The starting design is an antibody Fv modelled against a DUF2249 domain-containing protein from Actinomycetes. Its VH loops lie along a target helix and reach the neighbouring strand, while VL meets the loop between them and the surface beside it.

Target sequence: MLESGVARTDLDVRGLPRERRHALITAAVDALVPGEGFVLANDHDPVHLRTLLAERYPGQLTWEYLAEGPALWRVMIGRQACC

Starting design: VH: QVQLQQSGADLVRPGASVKLSCTASGFTLTFNAIHWVKQRPEQGLEWIGRIVPVLQTTKYAPKFQDKATLTADTSSNTAYLQLSSLTSEDTAVYYCGRSNFLDSWGQGTTLTVSS VL: DIVMTQSQKLMSTSVGDRVSITCKASQIVNKYLAWYQQKPGQSPKPLIYLASNRHTGVPDRFTGSGSGTDFTLTINNVQSDDLADYFCLQINSVPFTFGAGTKLELK

Structure prediction before any mutation:
């Protein structure tokens, strides 16, 4: 654990400009196959990103909050397993 | 122009190790999964594994778990396939490919393992 | 591992014909299926992704169809430039697995 509450395996985008964090997170989601996932570490509730990803992958993503602020938001983002 | 440029042909002895390279141009390695594929005439195309630099993760096909190591150097925009304990079964053409759909392929690297 | 079966290893055709190359998955792969063309001495060329979407620059005489386990690549109005090997690939599950290929030749 490099920082309190953030794991080394987290995709940590805190402090990045919006476009760069969207590019990194989209790249991570695009690399998943069904049944895979990663944890996003963000400095706010990524509601806009959730909407964009849901549009890109309709009905195919899972979204689970592991930490809900105020300074650290951790979200498990996954691709739904088949069936 | 999206391109993957692979290292040149190599001739190596059994028991050695080799490190094949795949340099991306026209896109950033960090934002893409990079896959490696082995091709032999009798066995066809075999998926070796995937590296996802943004997540710092790798996955390998079971038969390559103890043979292959995938790494990436994002500063040089280059992915690597290391093959260890080489045998004649490792003689093949090796390709790198971009994204899960392998929508861009390198030109291939011919590896020959010979006494 | 998901086995991808291309039941025909060799298909003979004539310029202008319509040919269909099949690929069957041993398990459901939904739409996570791609097709590639390969000519001797060349790397595979992407043709189709997500079962039915043509890659940029691929002529519309190439069409992909199917979902689940049964997939078809159809080439309408075969040209001499289309004589090559054709492979399917499933990307639903790791390890990714290829079909053994179908060679299309002139006869």
């Amino acid at each position: 654990m490099l920082e309190s509450g953030v794991a080394r395996t987290d995709l940590d985008v805190r402090g990045l400009p919006r476009e760069r964090r969207h590019a990194l997170i989209t790249a991570a989601v695009d690399a998943l196959v069904p049944g895979e996932g990663f944890v996003l570490a963000n400095d706010h509730d990524p509601v806009h990103l959730r909407t964009l990803l849901a549009e890109r992958y309709p009905g195919q993503l899972t979204w689970e909050y592991l930490a809900e602020g105020p300074a650290l938001w951790r979200v498990m983002i996954g691709r739904q397993a088949c069936c | 122009q999206v391109q993957l440029q692979q290292s040149g042909a190599d001739l190596v002895r059994p028991g050695a190790s080799v490190k094949l390279s795949c340099t991306a141009s026209g896109f950033t390695l960090t934002f893409n999964a990079i896959h490696w594929v082995k091709q032999r005439p009798e066995q066809g195309l075999e998926w070796i594994g995937r590296i996802v630099p943004v997540l710092q993760t790798t996955k390998y096909a079971p038969k390559f778990q103890d043979k292959a190591t995938l790494t990436a150097d994002t500063s040089s925009n280059t992915a690597y396939l290391q093959l260890s304990s080489l045998t004649s079964e490792d003689t093949a053409v090796y390709y790198c490919g971009r994204s899960n759909f392998l929508d861009s392929w390198g030109q291939g690297t011919t590896l020959t393992v010979s006494s | 591992d998901i086995v991808m079966t291309q039941s025909q290893k060799l298909m003979s055709t004539s310029v202008g014909d319509r040919v269909s190359i099949t690929c069957k998955a041993s398990q459901i792969v939904n739409k996570y299926l791609a097709w590639y063309q390969q000519k001797p001495g060349q790397s595979p060329k992407p043709l189709i992704y997500l079962a039915s979407n043509r890659h940029t620059g691929v002529p519309d005489r190439f069409t992909g169809s199917g979902s689940g386990t049964d997939f078809t690549l159809t080439i309408n109005n075969v040209q001499s430039d289309d004589l090559a090997d054709y492979f399917c690939l499933q990307i639903n599950s790791v390890p990714f697995t290829f079909g053994a290929g179908t060679k299309l030749e002139l006869k």

Residues are numbered sequentially along each chain, not by an antibody scheme, and binder residues carry the prefix VH or VL. All structures and effects on binding described here come from computation, with no experiment behind them.

On the helix, VH F31 rests against target L24 and A27, VH V54 against L24 and A28, and VH V52 against A31. VH L55 spans target A28 and the strand residue F38. Where the helix ends, VH N100 lies against target A31 and hydrogen bonds to the backbone of D30, A31 and L32. VH R50 and VH K59 form salt bridges with target E36. VL F96 covers target V33, and VL Y32 hydrogen bonds to target Q60 and R79. This design is the current lead until a variant improves on it.

Round 1 combines VH V54->T with VH N100->D, and the calculation strongly disfavors the pair. The variant cannot be placed reliably, so any explanation rests on the old contacts. Threonine would bring a hydroxyl to nonpolar target L24 and A28, while aspartate lacks the amide that can donate hydrogen bonds to backbone carbonyls. Either mutation could be responsible.

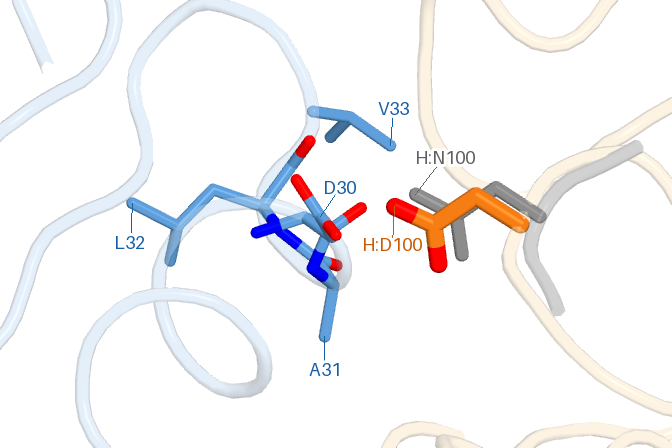
VH N100->D is overlaid on the earlier pose near target D30, A31 and L32, with the old side chain gray, the new one orange and target residues blue. The close-ups each come from a single predicted structure, whose polar contacts are dashed; the text follows the consensus of the predictions, so the two can differ.

In round 2, VH R50->N and VL F96->T are together heavily disfavored. No trustworthy complex emerges. A short, neutral asparagine cannot replace the salt bridge to target E36, and threonine offers target V33 much less nonpolar surface than a phenyl ring, though the two effects cannot be separated.

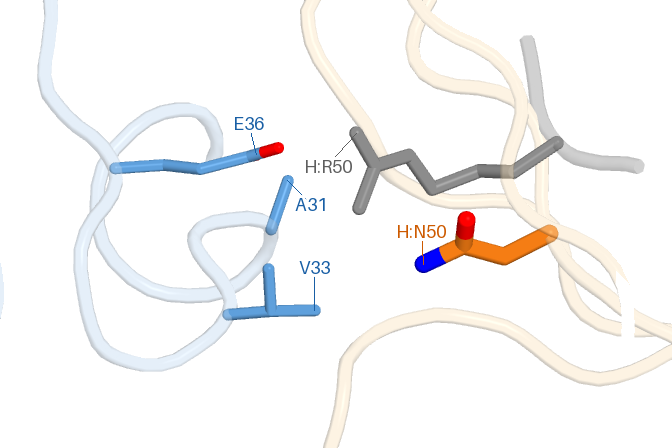
VH R50->N is shown with target A31, V33 and E36.

Round 3 tries VH N100->P alone, which is strongly disfavored. The binding mode becomes uncertain. Proline has no side-chain donor for the target backbone at D30 through L32, and its ring restricts the shape of CDR-H3, so both lost hydrogen bonds and an altered loop are plausible causes.

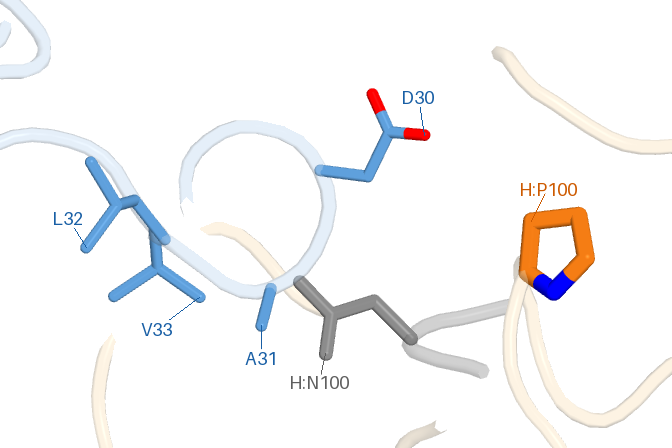
VH N100->P is laid onto the earlier pose beside target D30 through V33.

Round 4 pairs VH L55->F with VL K31->S, and the calculation disfavors them by a wide margin. It yields no dependable placement. The leucine fits against target A28 and F38, where a rigid aromatic ring may be too bulky. VL K31 has no steady target contact, which points suspicion toward the VH mutation without isolating it.

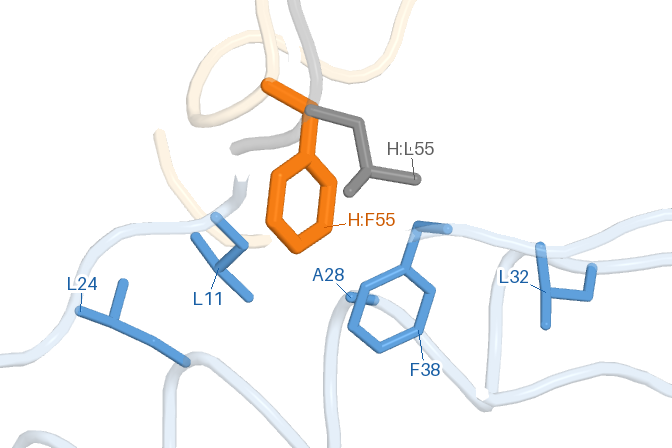
VH L55->F is superimposed on the earlier pose among target L11, L24, A28 and F38.

VL N92->F, in round 5, is sharply disfavored. The original asparagine in CDR-L3 only grazes target V33 and P34, and the variant has no well-defined position on the target. Losing such light contacts hardly explains the result, so perhaps the site cannot accommodate a large ring.

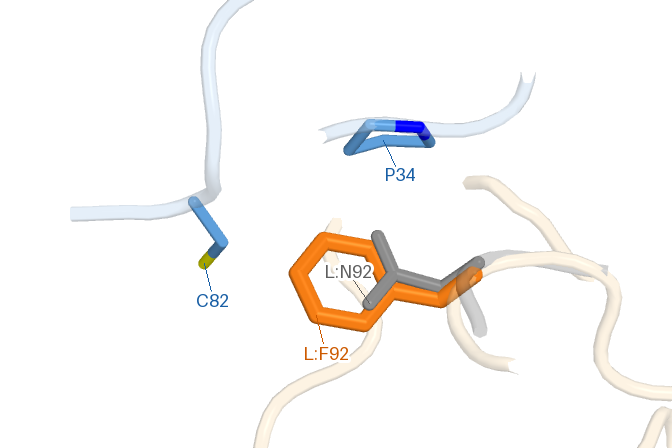
VL N92->F is placed on the earlier pose near target P34 and C82.

Round 6 makes VH R50->K together with VH L55->F, a combination the calculation strongly disfavors. Again the complex is unresolved. Lysine keeps a positive charge for target E36 but lacks arginine's flat guanidinium group, which pairs well with a carboxylate. Since the phenylalanine also appears in round 4, this result cannot tell us whether lysine alone would serve.

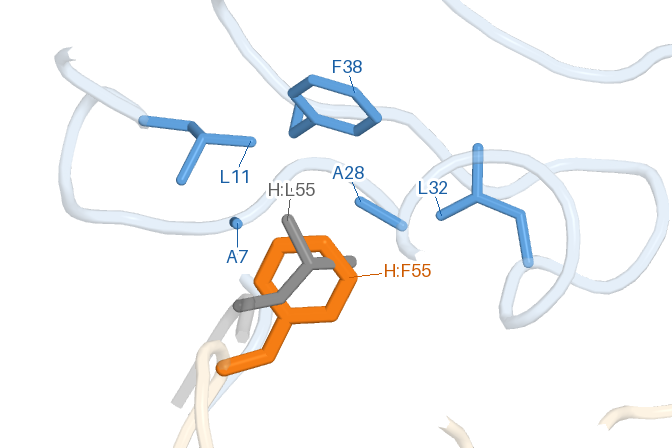
VH L55->F appears with target L11, A28, L32 and F38.

Round 7 tests VH R50->L by itself, and it is heavily disfavored. Leucine cannot pair with target E36, and no reliable arrangement is found. This single mutation shows that the arginine matters to the prediction, probably through its salt bridge.

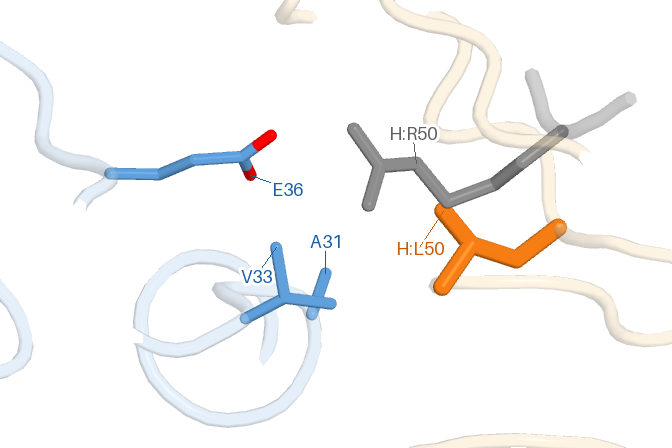
VH R50->L is drawn beside target A31, V33 and E36.

Round 8 brings VH V54->F and VL Y32->R, which the calculation strongly disfavors. The Fv shifts on the target. The phenylalanine meets target L11 and A28 instead of L24 and A28, while the arginine lies against target Y57, keeps the hydrogen bond to Q60 and comes close to positively charged R79.

In the shifted pose, VH R50 and VH K59 gain contact with target V33, and VH T57 hydrogen bonds to target E36. However, VH F31 leaves target A27, VH L55 leaves target A28, and VH N100 loses its hydrogen bond to target A31. A loosened hold on the helix and charge repulsion could both contribute.

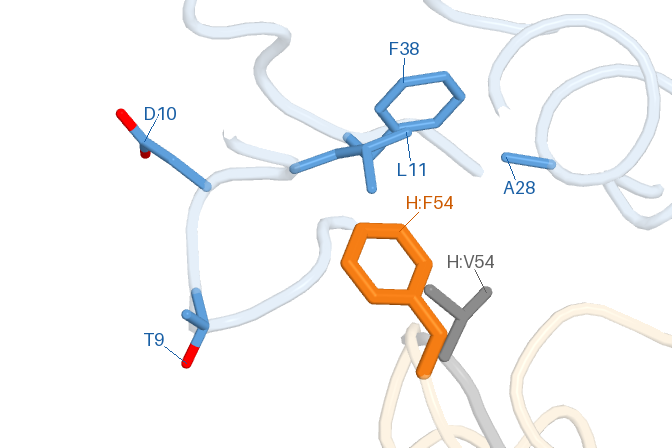
VH V54->F is shown near target L11, A28 and F38, with the old binder laid onto the new pose.

Round 9 isolates VL Y32->R, and it too is strongly disfavored. The arginine rests against target P34 and still hydrogen bonds to Q60, but the tyrosine's hydrogen bond to target R79 gives way to neighbouring positive charges. Repulsion is the likely cost, since a neutral hydroxyl can accept a hydrogen bond from arginine and another guanidinium cannot.

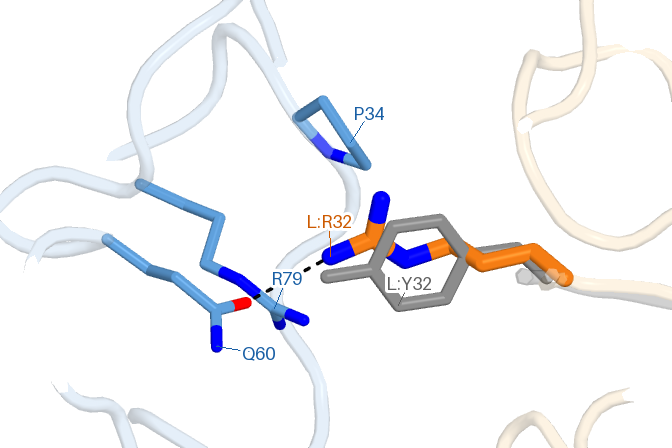
VL Y32->R is seen with target P34, Q60 and R79.

Round 10 tries VL N92->V, which is favored by the calculation. Where asparagine only brushes target V33 and P34, valine settles against C82, near the target's C terminus. CDR-L1 joins in, with VL I28 gaining contact with target C83, and VL N30 and VL Y32 with C82. Set beside round 5, this suggests that the site suits a nonpolar side chain provided it is compact. The variant becomes the current lead.

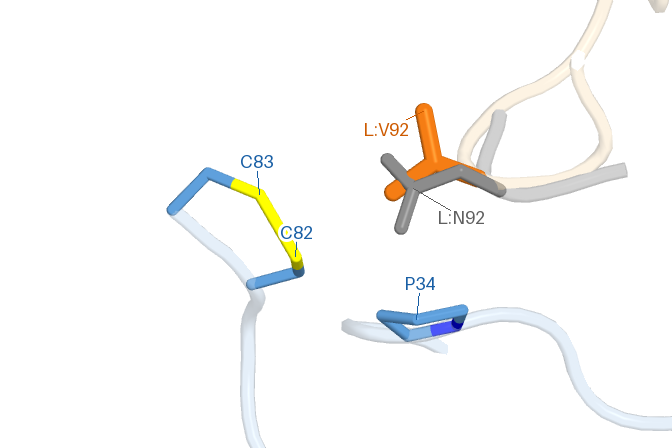
VL N92->V is drawn with target P34, C82 and C83.

In round 11, VH T30->Q and VL F96->Y are disfavored by a large margin. The model cannot settle on a binding mode. VH T30 has no steady contact to lose, whereas VL F96 covers target V33, where an added hydroxyl might be buried without a partner. That remains a guess, because neither mutation is tested alone.

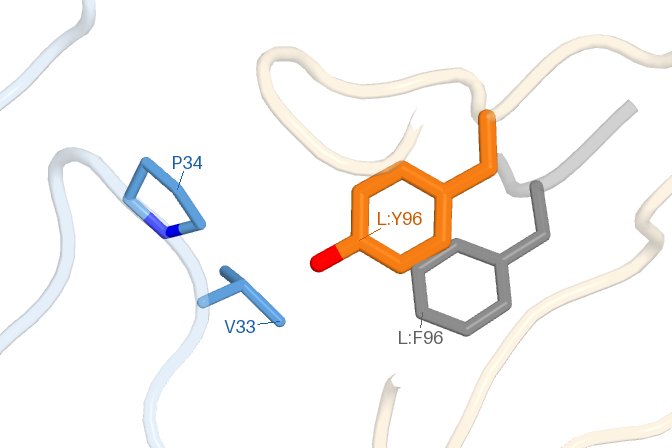
VL F96->Y appears beside target V33 and P34.

Round 12 makes VL N30->S, and the calculation favors it. The asparagine sits against target C82, while the smaller serine only skims C82 and C83. A small residue may leave the target's tail more room, but the contacts do not explain the gain. The current lead now carries VL S30 and VL V92.

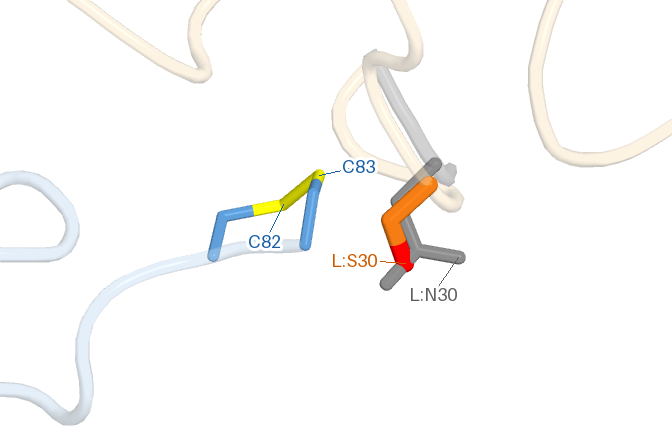
VL N30->S is shown next to target C82 and C83.

VH N100->L, in round 13, is heavily disfavored. Leucine contacts target R79 in place of A31 and makes none of the asparagine's hydrogen bonds to the target backbone. VH V54 also loses target A28, and VL Y32 loses its hydrogen bond to target R79. Leucine is close to asparagine in size, so the missing amide is the probable cause. Exposed carbonyls at a helix end need donors, which aspartate, proline and leucine side chains all fail to supply.

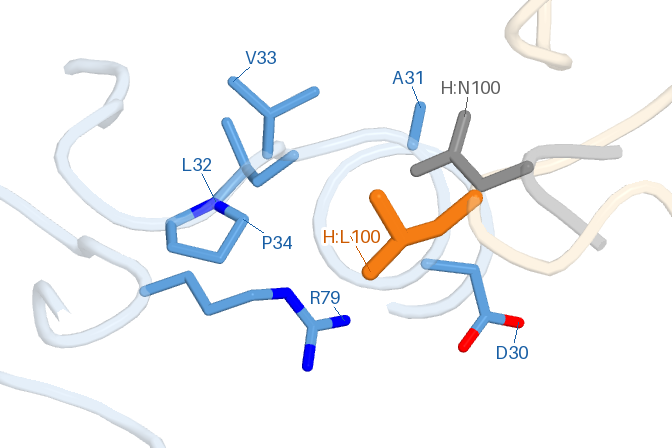
VH N100->L is pictured with target D30, A31, L32 and R79.

Round 14 tests VH L55->Y, which the calculation strongly disfavors. Leucine's fit against target A28 and F38 is replaced by glancing contact with T9, L11 and F38, and the Fv moves. VH F31 trades target A23 and A27 for L11, VH V54 loses target L24, and VH R50 gains contact with target V33 and a hydrogen bond to the A31 backbone. The ring seems to push VH out of register with the helix, consistent with both variants that put phenylalanine here.

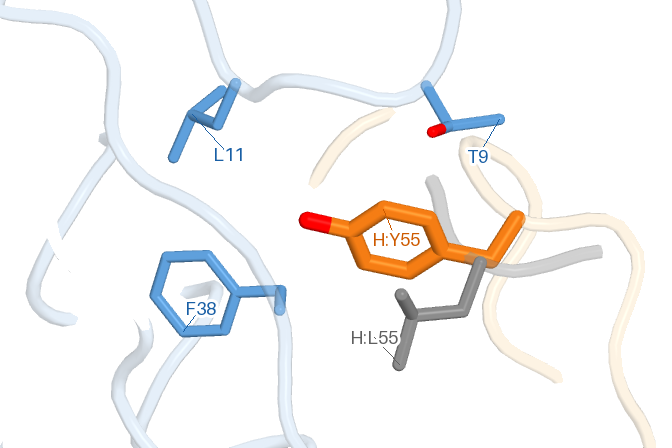
VH L55->Y is seen near target T9, L11 and F38, with the old binder overlaid on the new pose.

Round 15 joins VH R50->T to VL Y32->V, and the result is sharply disfavored. No credible complex is predicted. Threonine removes the charge facing target E36. Valine cannot reproduce the tyrosine's hydrogen bonds to target Q60 and R79, and has less surface for P34 and C82. Each position is already sensitive on its own, so both may contribute.

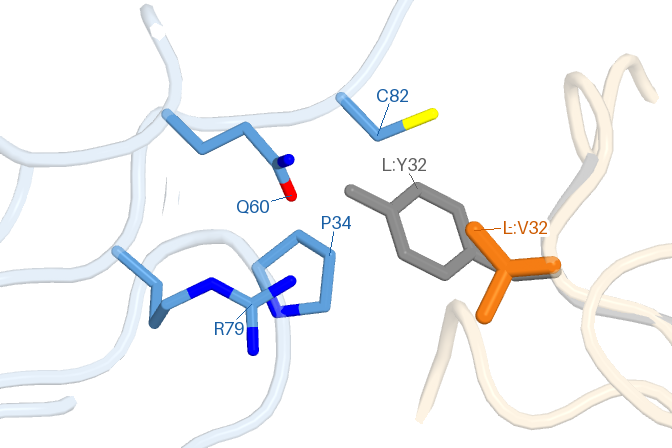
VL Y32->V is laid onto the earlier pose among target P34, Q60, R79 and C82.

In round 16, VL I28->G is neither favored nor disfavored to any clear degree. Glycine retains only a faint touch on target C83, where isoleucine fits closely, and VL V92 loses contact with target C82. These particular contacts with the tail appear dispensable, which cautions against crediting round 10 to the valine's direct contact alone. The current lead keeps VL I28.

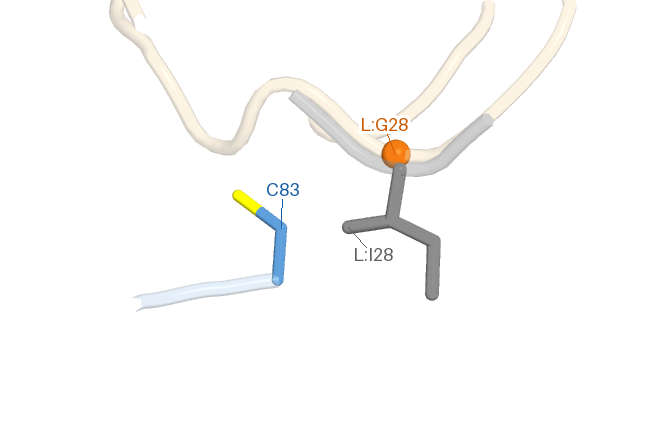
VL I28->G is shown beside target C83.

Round 17 combines VH T30->L with VL V29->I, and the calculation favors the pair. Unlike threonine, which has no steady contact, the leucine reaches target L24. VL residue 29 only grazes target C82 and C83 both before and after, and VH A33 loses contact with target A31. Wider nonpolar coverage of the helix is a plausible explanation, although neither mutation is isolated. Both are carried forward.

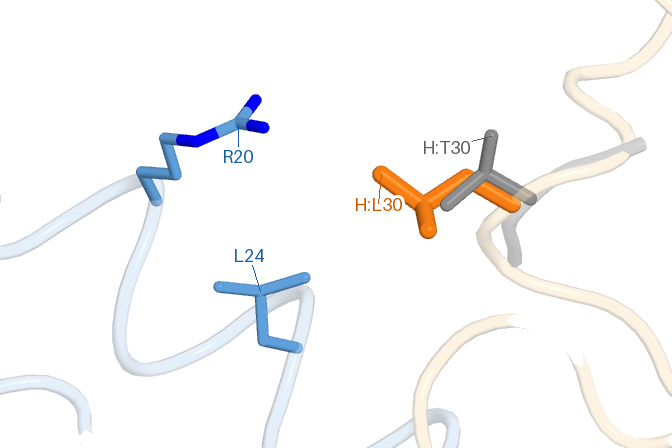
VH T30->L is drawn with target R20 and L24.

The best design overall is this variant, carrying VH T30->L, VL V29->I, VL N30->S and VL N92->V. The calculation strongly favors it over the start and predicts its interface with confidence.

Final design: VH: QVQLQQSGADLVRPGASVKLSCTASGFTLLFNAIHWVKQRPEQGLEWIGRIVPVLQTTKYAPKFQDKATLTADTSSNTAYLQLSSLTSEDTAVYYCGRSNFLDSWGQGTTLTVSS VL: DIVMTQSQKLMSTSVGDRVSITCKASQIISKYLAWYQQKPGQSPKPLIYLASNRHTGVPDRFTGSGSGTDFTLTINNVQSDDLADYFCLQIVSVPFTFGAGTKLELK

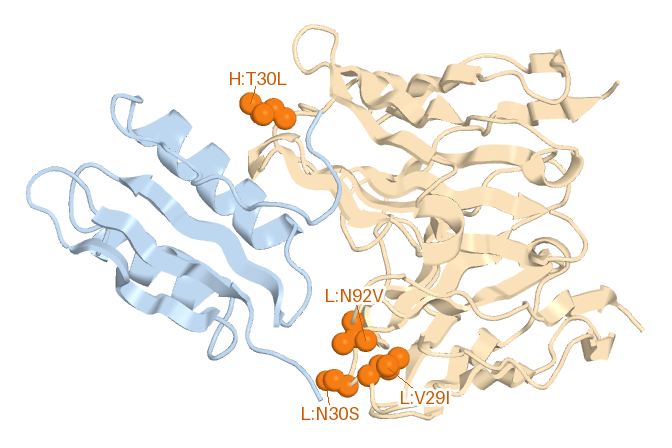
The whole final complex is shown with the target pale blue, the binder pale orange and side chains that differ from the start as orange spheres.

Against this target, the predictions favor nonpolar coverage of the helix face from A23 to A31, supplied by VH L30, F31, V52, V54 and L55, with VL F96 over target V33. They also favor keeping the polar anchors: arginine at VH 50 for target E36, asparagine at VH 100 for the backbone at the helix end, and tyrosine at VL 32 for target R79. Near the target's terminal cysteines there is more freedom, with compact valine preferred at VL 92, small serine preferred at VL 30, and glycine tolerated at VL 28.

The predictions argue against aromatic rings at VH 55 or VL 92, a positive charge at VL 32, and removal of the VH 50 charge or the VH 100 amide. Substitutions at VH 54 and VL 96 are disfavored only in combination with other mutations, so the case for keeping valine and phenylalanine there is less direct. Overall, the calculation favors designs that preserve the central contacts and adjust the edges of the interface.